A phenylalanine sits on a strand of arsenate reductase from a Planctomycetota bacterium, beside a helix rich in alanines. The surface around it is the site for a 91-residue minibinder. Every structure and outcome described here is a computational prediction, and none comes from an assay.

Target sequence: MDNVFIHLGTCNTCKKIWQQLGAKAQKKLTQRELKSAPLKPGEVDALKKLAGSYEALFSRRSQQIKKLGLDVKSFGEKDFRKYILEHYSFLKRPVVVVDGNIFIGNAKAAVDGAKAAL

Starting binder: GKKLKAKDAGLTDPQVTAFAYNVFQKMRADKIKPDFDNLNSPESKKAMDKVLNKYRKKTKKKYGLSDKEQYDALAIGLELYPDFYKEEWNQ

This is the structural model for those sequences.
Amino acid sequence: MDNVFIHLGTCNTCKKIWQQLGAKAQKKLTQRELKSAPLKPGEVDALKKLAGSYEALFSRRSQQIKKLGLDVKSFGEKDFRKYILEHYSFLKRPVVVVDGNIFIGNAKAAVDGAKAAL
Amino acid sequence: GKKLKAKDAGLTDPQVTAFAYNVFQKMRADKIKPDFDNLNSPESKKAMDKVLNKYRKKTKKKYGLSDKEQYDALAIGLELYPDFYKEEWNQ
Repeated sequence: MDNVFIHLGTCNTCKKIWQQLGAKAQKKLTQRELKSAPLKPGEVDALKKLAGSYEALFSRRSQQIKKLGLDVKSFGEKDFRKYILEHYSFLKRPVVVVDGNIFIGNAKAAVDGAKAAL
Repeated sequence: GKKLKAKDAGLTDPQVTAFAYNVFQKMRADKIKPDFDNLNSPESKKAMDKVLNKYRKKTKKKYGLSDKEQYDALAIGLELYPDFYKEEWNQ
């Protein structure tokens, strides 16, 4: 997993960030849309290797947490991996990989870092 | 202590931003915590040395930075977004 913009097509935040990254992103990054092309286990494992943990990739904002009655406070790395693979909403979005550097979500540090790496 | 700026270390703000963001993820994963209220403290210096020693070969090849430049990039980059890194640690 390298030089990729991983997103959800209905995510307005992802659309805004894609525009903020600009022409360099358009030339360098391949878009990976999560509904039409869900991540395979090996791809999630590759992202974890870059991020250092599955927890860093896990979205605590997923509505599936309440729907499934999950106790995220008790999660270990195996649990974070399991749920990221089960539903696209458990992955923080967007995930940007630029030359082996990973930038996760919409925080200013992540977006500025992704711009800097392009 | 005076806050070191990227240009004073021969670096750019983009270089330190991308470097620190990625090394921070490894710090958090390995539970190597600096004192986010004082990155110049002996505790913070020890934490930064520990994570950089662990990942030294990968970060040198990936970023083209000397050992000194890597330390400066991490310290400066964490200071550019201090509230973000402190809050992200506690997620």

The binder's first helix lies across the site, with its Ala18 and Tyr21 against that phenylalanine, target Phe103. Its second helix reaches target Gly100 and Asn101, while a loop and its fourth helix meet the area around target Ala109. Each step makes substitutions in the binder, starting from the best design so far.

## Step 1: Y21L and Y81F

With Y21L and Y81F, the design ranks far worse. Binder Tyr21 had rested on target Phe103 and hydrogen-bonded to the backbone of Ile104, while Tyr81, in the binder's loop, bonded to target Asp112. Both hydroxyls disappear, but the variant cannot be placed reliably, and neither substitution can be blamed alone.

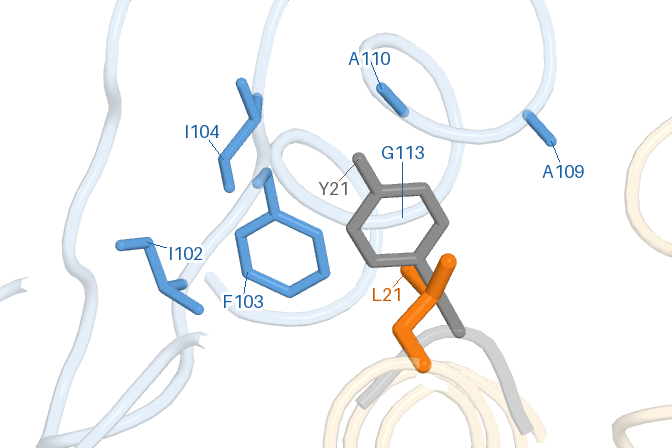
Y21L beside target Ile102, Phe103 and Ile104, with the old side chain in gray, the new one in orange and target residues in blue. The close-ups each come from a single predicted structure, whose polar contacts are dashed; the text goes by what most predictions agree on, which may be fewer bonds.

## Step 2: N22S and Y85F

Pairing N22S with Y85F brings a large predicted loss. Binder Asn22 had hydrogen-bonded to the backbone of target Ile102, whereas binder Tyr85 only grazed target Ala109. Serine may be too short to reach the strand, though there is no dependable model of this complex to check.

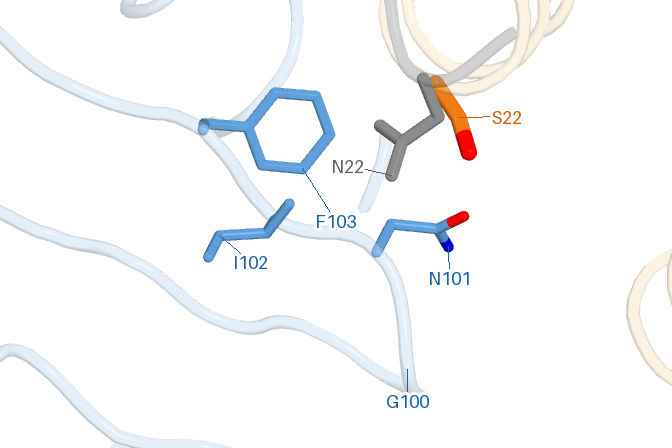
N22S beside target Asn101, Ile102 and Phe103.

## Step 3: A18V and Y63T

The design with A18V and Y63T ranks far better. Binder Ala18 touched only target Phe103, but valine also reaches Asn101, Ala116 and Ala117. On the binder's second helix, Thr63 gives up the tyrosine's hydrogen bond to target Asn101. Fuller nonpolar packing plausibly outweighs this and the backbone bonds lost by binder Asn22 and Lys26. Both substitutions carry forward.

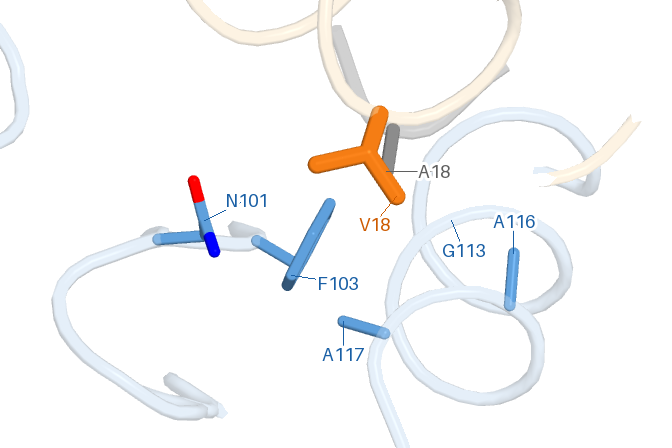
A18V among target Asn101, Phe103, Ala116 and Ala117.

## Step 4: V18E and Y81K

V18E and Y81K make the design far less likely to bind, by the model, and no convincing arrangement emerges. Glutamate would put a charge into the largely nonpolar spot that binder Val18 filled. Lysine removes the ring that lay against target Lys108, Ala109 and Asp112. Either could be responsible.

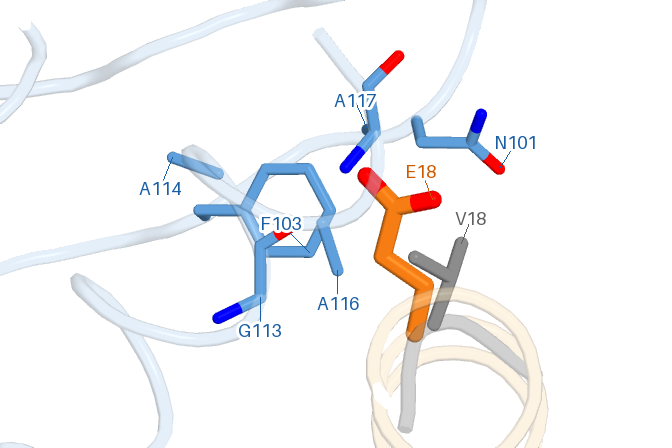
V18E laid onto the earlier design's pose, near target Phe103, Ala116 and Ala117.

## Step 5: K62G and Y81F

The modelled interface deteriorates sharply with K62G and Y81F. Glycine loses the hydrogen bonds from binder Lys62 to target Gly100 and Asn101, and may loosen the second helix. Binder Phe81 keeps the ring's packing but cannot bond to target Asp112. The cost could come from either position or both.

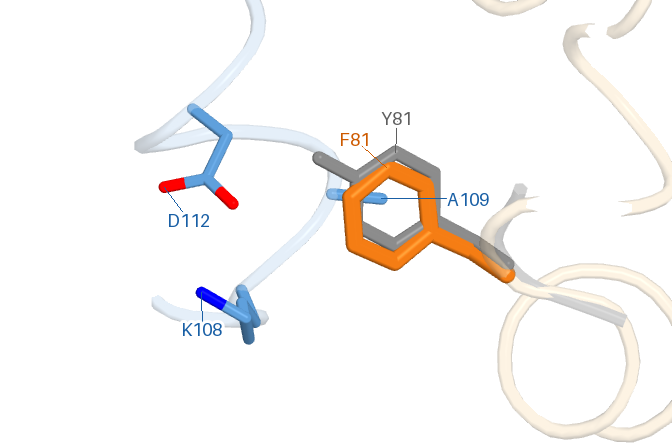
Y81F beside target Lys108, Ala109 and Asp112.

## Step 6: K62H

K62H alone ranks about the same and is not kept. Histidine still hydrogen-bonds to target Asn101 and rests against Gly100 instead of bonding to its backbone, while binder Asn22 regains its bond to target Ile102. Lysine itself seems unnecessary when another polar side chain can reach.

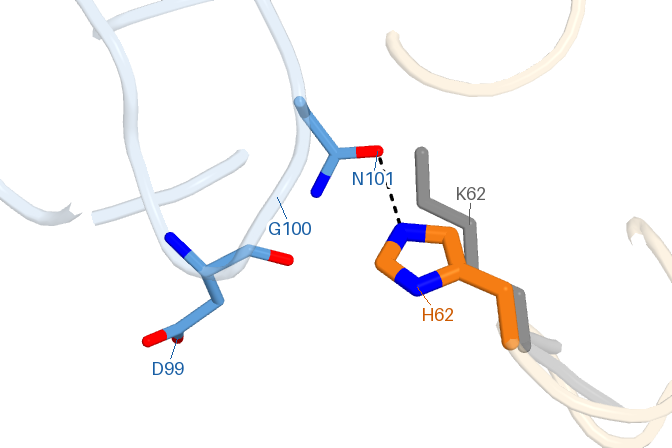
K62H near target Asp99, Gly100 and Asn101.

## Step 7: N22P

N22P ranks far lower. Binder Asn22 had packed and hydrogen-bonded against target Asn101, which proline hardly reaches, and binder Val18 now loses touch with target Asn101 and Phe103. Proline lacks the backbone hydrogen that a helix relies on, so it probably distorts this stretch.

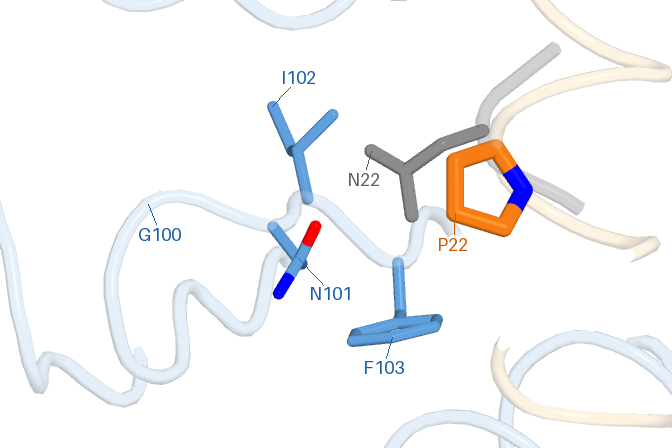
N22P beside target Asn101, Ile102 and Phe103.

## Step 8: K26A and A29R

Together, K26A and A29R produce a large predicted loss. Alanine drops binder Lys26's faint contact with target Leu50, arginine sits against target Gly52 as its predecessor did, and binder Thr17 leaves target Ala116. These modest shifts do not explain so steep a fall.

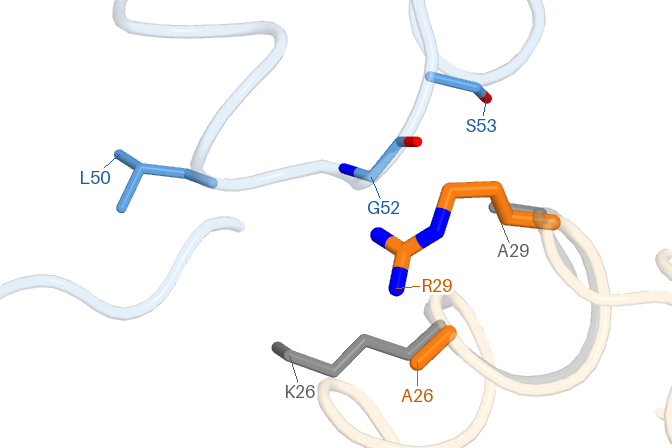
A29R and K26A near target Leu50, Gly52 and Ser53.

## Step 9: A9V and T63Y

With A9V and T63Y, the modelled interface improves, giving a new best design so far. The restored binder Tyr63 hydrogen-bonds to target Asn101 again, while Val9, in a binder loop, makes no lasting contact. The tyrosine is the likelier contributor, which also suggests that valine drove the predicted gain in step 3.

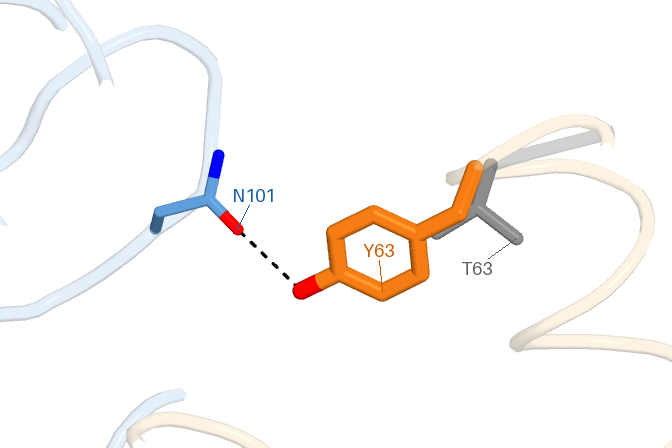
T63Y beside target Asn101.

## Step 10: F84Y

F84Y leaves the ranking essentially unchanged and is set aside. Either ring, on the binder's fourth helix, lies against target Ala107 and Ala109, and the added hydroxyl finds no target partner. The salt bridge from binder Arg28 to target Glu55 disappears without evident cost.

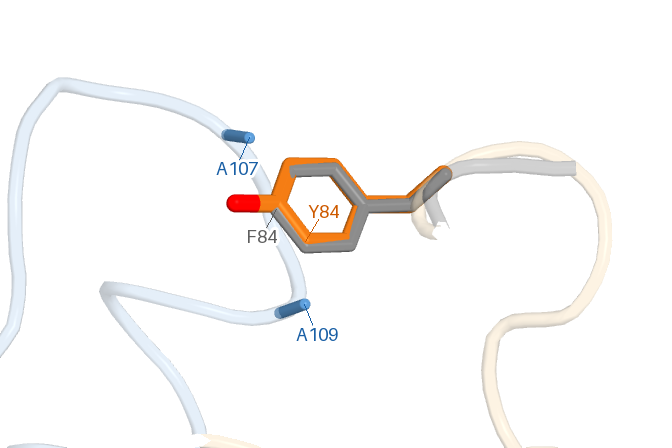
F84Y beside target Ala107 and Ala109.

## Step 11: V18G and K62Q

The combination of V18G and K62Q ranks far worse. Binder Gln62 preserves the bond to the backbone of target Gly100, but glycine reduces all of valine's packing to a brush with target Phe103. The emptied space, perhaps with a less stable helix, is the more probable cause.

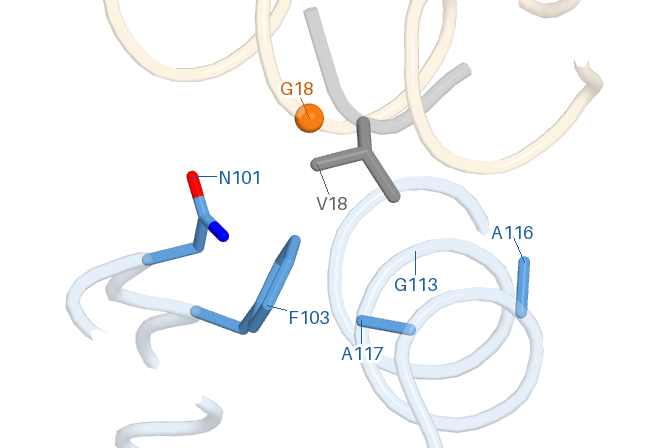
V18G among target Asn101, Phe103, Ala116 and Ala117.

## Step 12: Q25L

Q25L delivers a large predicted gain and carries forward. On the binder's first helix, Gln25 only skimmed target Ala51 and Ala56, whereas leucine settles against Ala51. This substitution comes alone, so it earns the credit, presumably through a closer fit to that small nonpolar side chain.

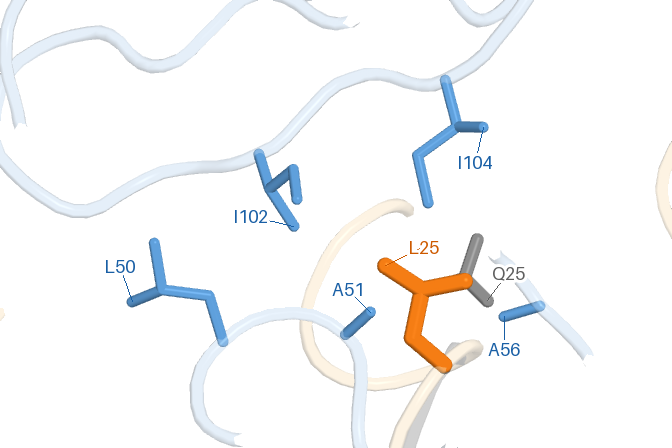
Q25L near target Ala51, Ala56, Ile102 and Ile104.

## Step 13: Y21L and R28K

Y21L with R28K ranks about level, and neither is kept. Binder Leu21 retains contact with target Phe103 and Ala109 but loses the backbone bond to Ile104, and binder Lys28 forms no salt bridge to target Glu55. Binder Leu25 now reaches target Ile104, which may compensate. Unlike the variant in step 1, this one also has Val18 and Tyr81.

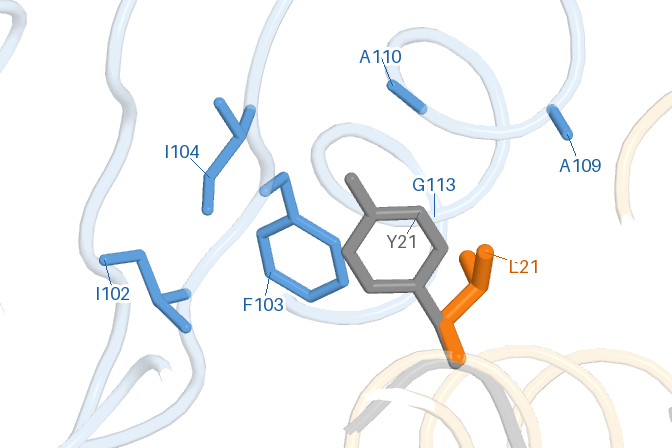
Y21L beside target Phe103, Ile104 and Ala109.

## Step 14: N22Q and L25N

N22Q and L25N make little difference to the ranking, so the best design so far stands. Binder Gln22 keeps the backbone bond to target Ile102, and binder Asn25 still sits against target Ala51. Since asparagine is polar and close to leucine in shape, fit may matter more here than hydrophobicity.

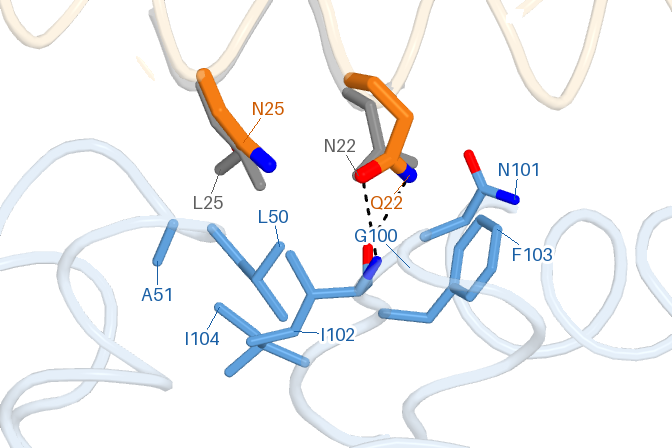
N22Q and L25N near target Ala51, Asn101 and Ile102.

## Step 15: Y21K and L25I

By the model, Y21K and L25I leave the design much less likely to bind, with no trustworthy placement on the target. Lysine would bring a charge to the nonpolar surface around target Phe103, and isoleucine, branched near the backbone, may fit target Ala51 poorly. Their effects cannot be separated.

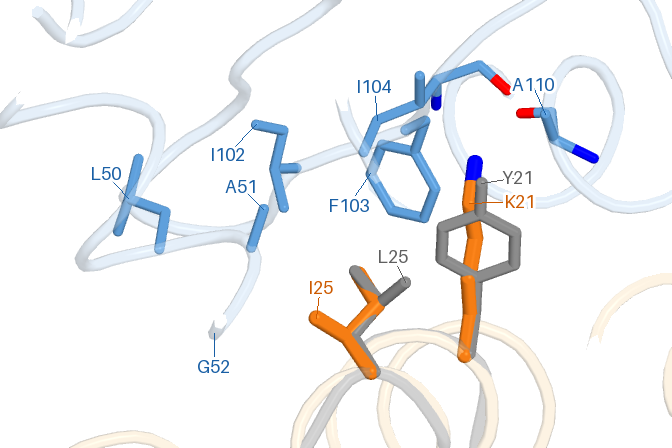
Y21K and L25I laid onto the earlier design's pose, near target Ala51, Phe103 and Ile104.

## Step 16: Y63M and E88Q

The design ranks lower with Y63M and E88Q. Methionine loses the tyrosine's packing and hydrogen bond at target Asn101. On the binder's fourth helix, neutral glutamine gives up the salt bridge to target Lys92. Either missing interaction could account for the drop.

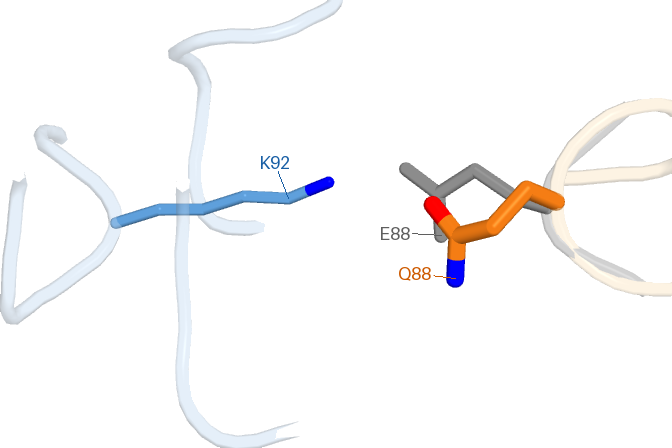
E88Q beside target Lys92.

## Step 17: K26N

After K26N, the ranking holds roughly steady, and the substitution is not adopted. Binder Lys26 had hydrogen-bonded to the backbone of target Lys49 and Leu50, while asparagine merely grazes Gly52. Those bonds appear to add little, perhaps because water can replace them.

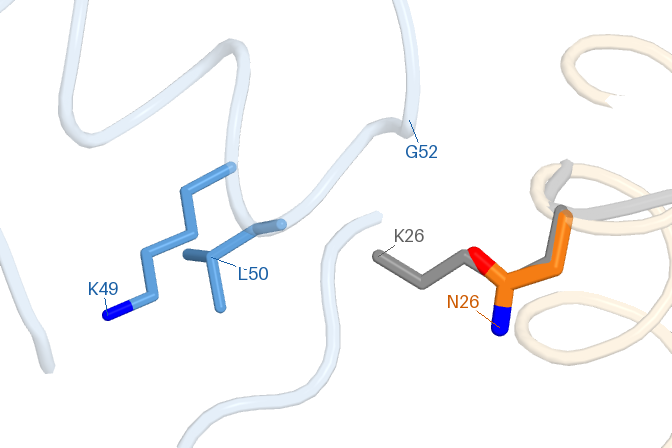
K26N near target Lys49, Leu50 and Gly52.

## What this target wants

The best design overall comes from step 12 and differs from the start by A9V, A18V and Q25L. It ranks far better than the starting binder, and its interface is predicted with confidence.

Final binder: GKKLKAKDVGLTDPQVTVFAYNVFLKMRADKIKPDFDNLNSPESKKAMDKVLNKYRKKTKKKYGLSDKEQYDALAIGLELYPDFYKEEWNQ

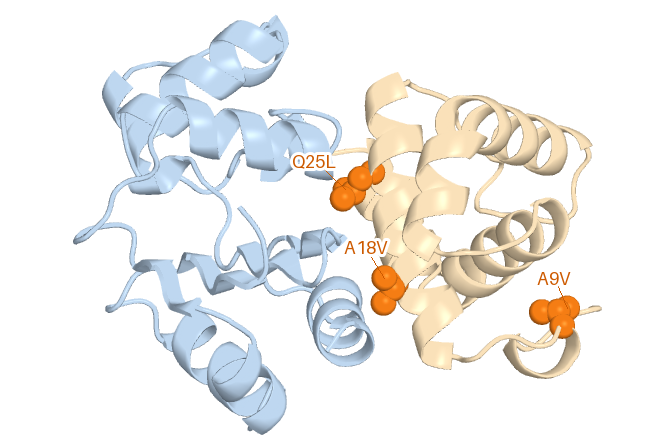
The whole final complex, with the target in pale blue, the binder in pale orange and the side chains that differ from the start as orange spheres.

The predictions favor a first helix that fits closely around target Phe103. At binder position 18, that means a compact nonpolar side chain such as valine, reaching target Ala116 and Ala117. Position 21 suits tyrosine, with leucine tolerated in one setting. Position 22 suits an amide that can bond to the target strand, and position 25 a side chain shaped like leucine against target Ala51.

Around this core, the models favor binder Tyr63 and a lysine or histidine at 62 facing target Gly100 and Asn101, with an aromatic ring at 84 against target Ala107 and Ala109. Binder Tyr81 and Glu88, paired with target Asp112 and Lys92 respectively, look worth keeping, though neither is changed alone. The polar contacts of binder Lys26 and Arg28 seem more dispensable.

The predictions argue against proline at binder position 22. On the weaker evidence of paired substitutions, they also disfavor a charge at 18 or 21, glycine at 18 or 62, and arginine at 29 combined with alanine at 26.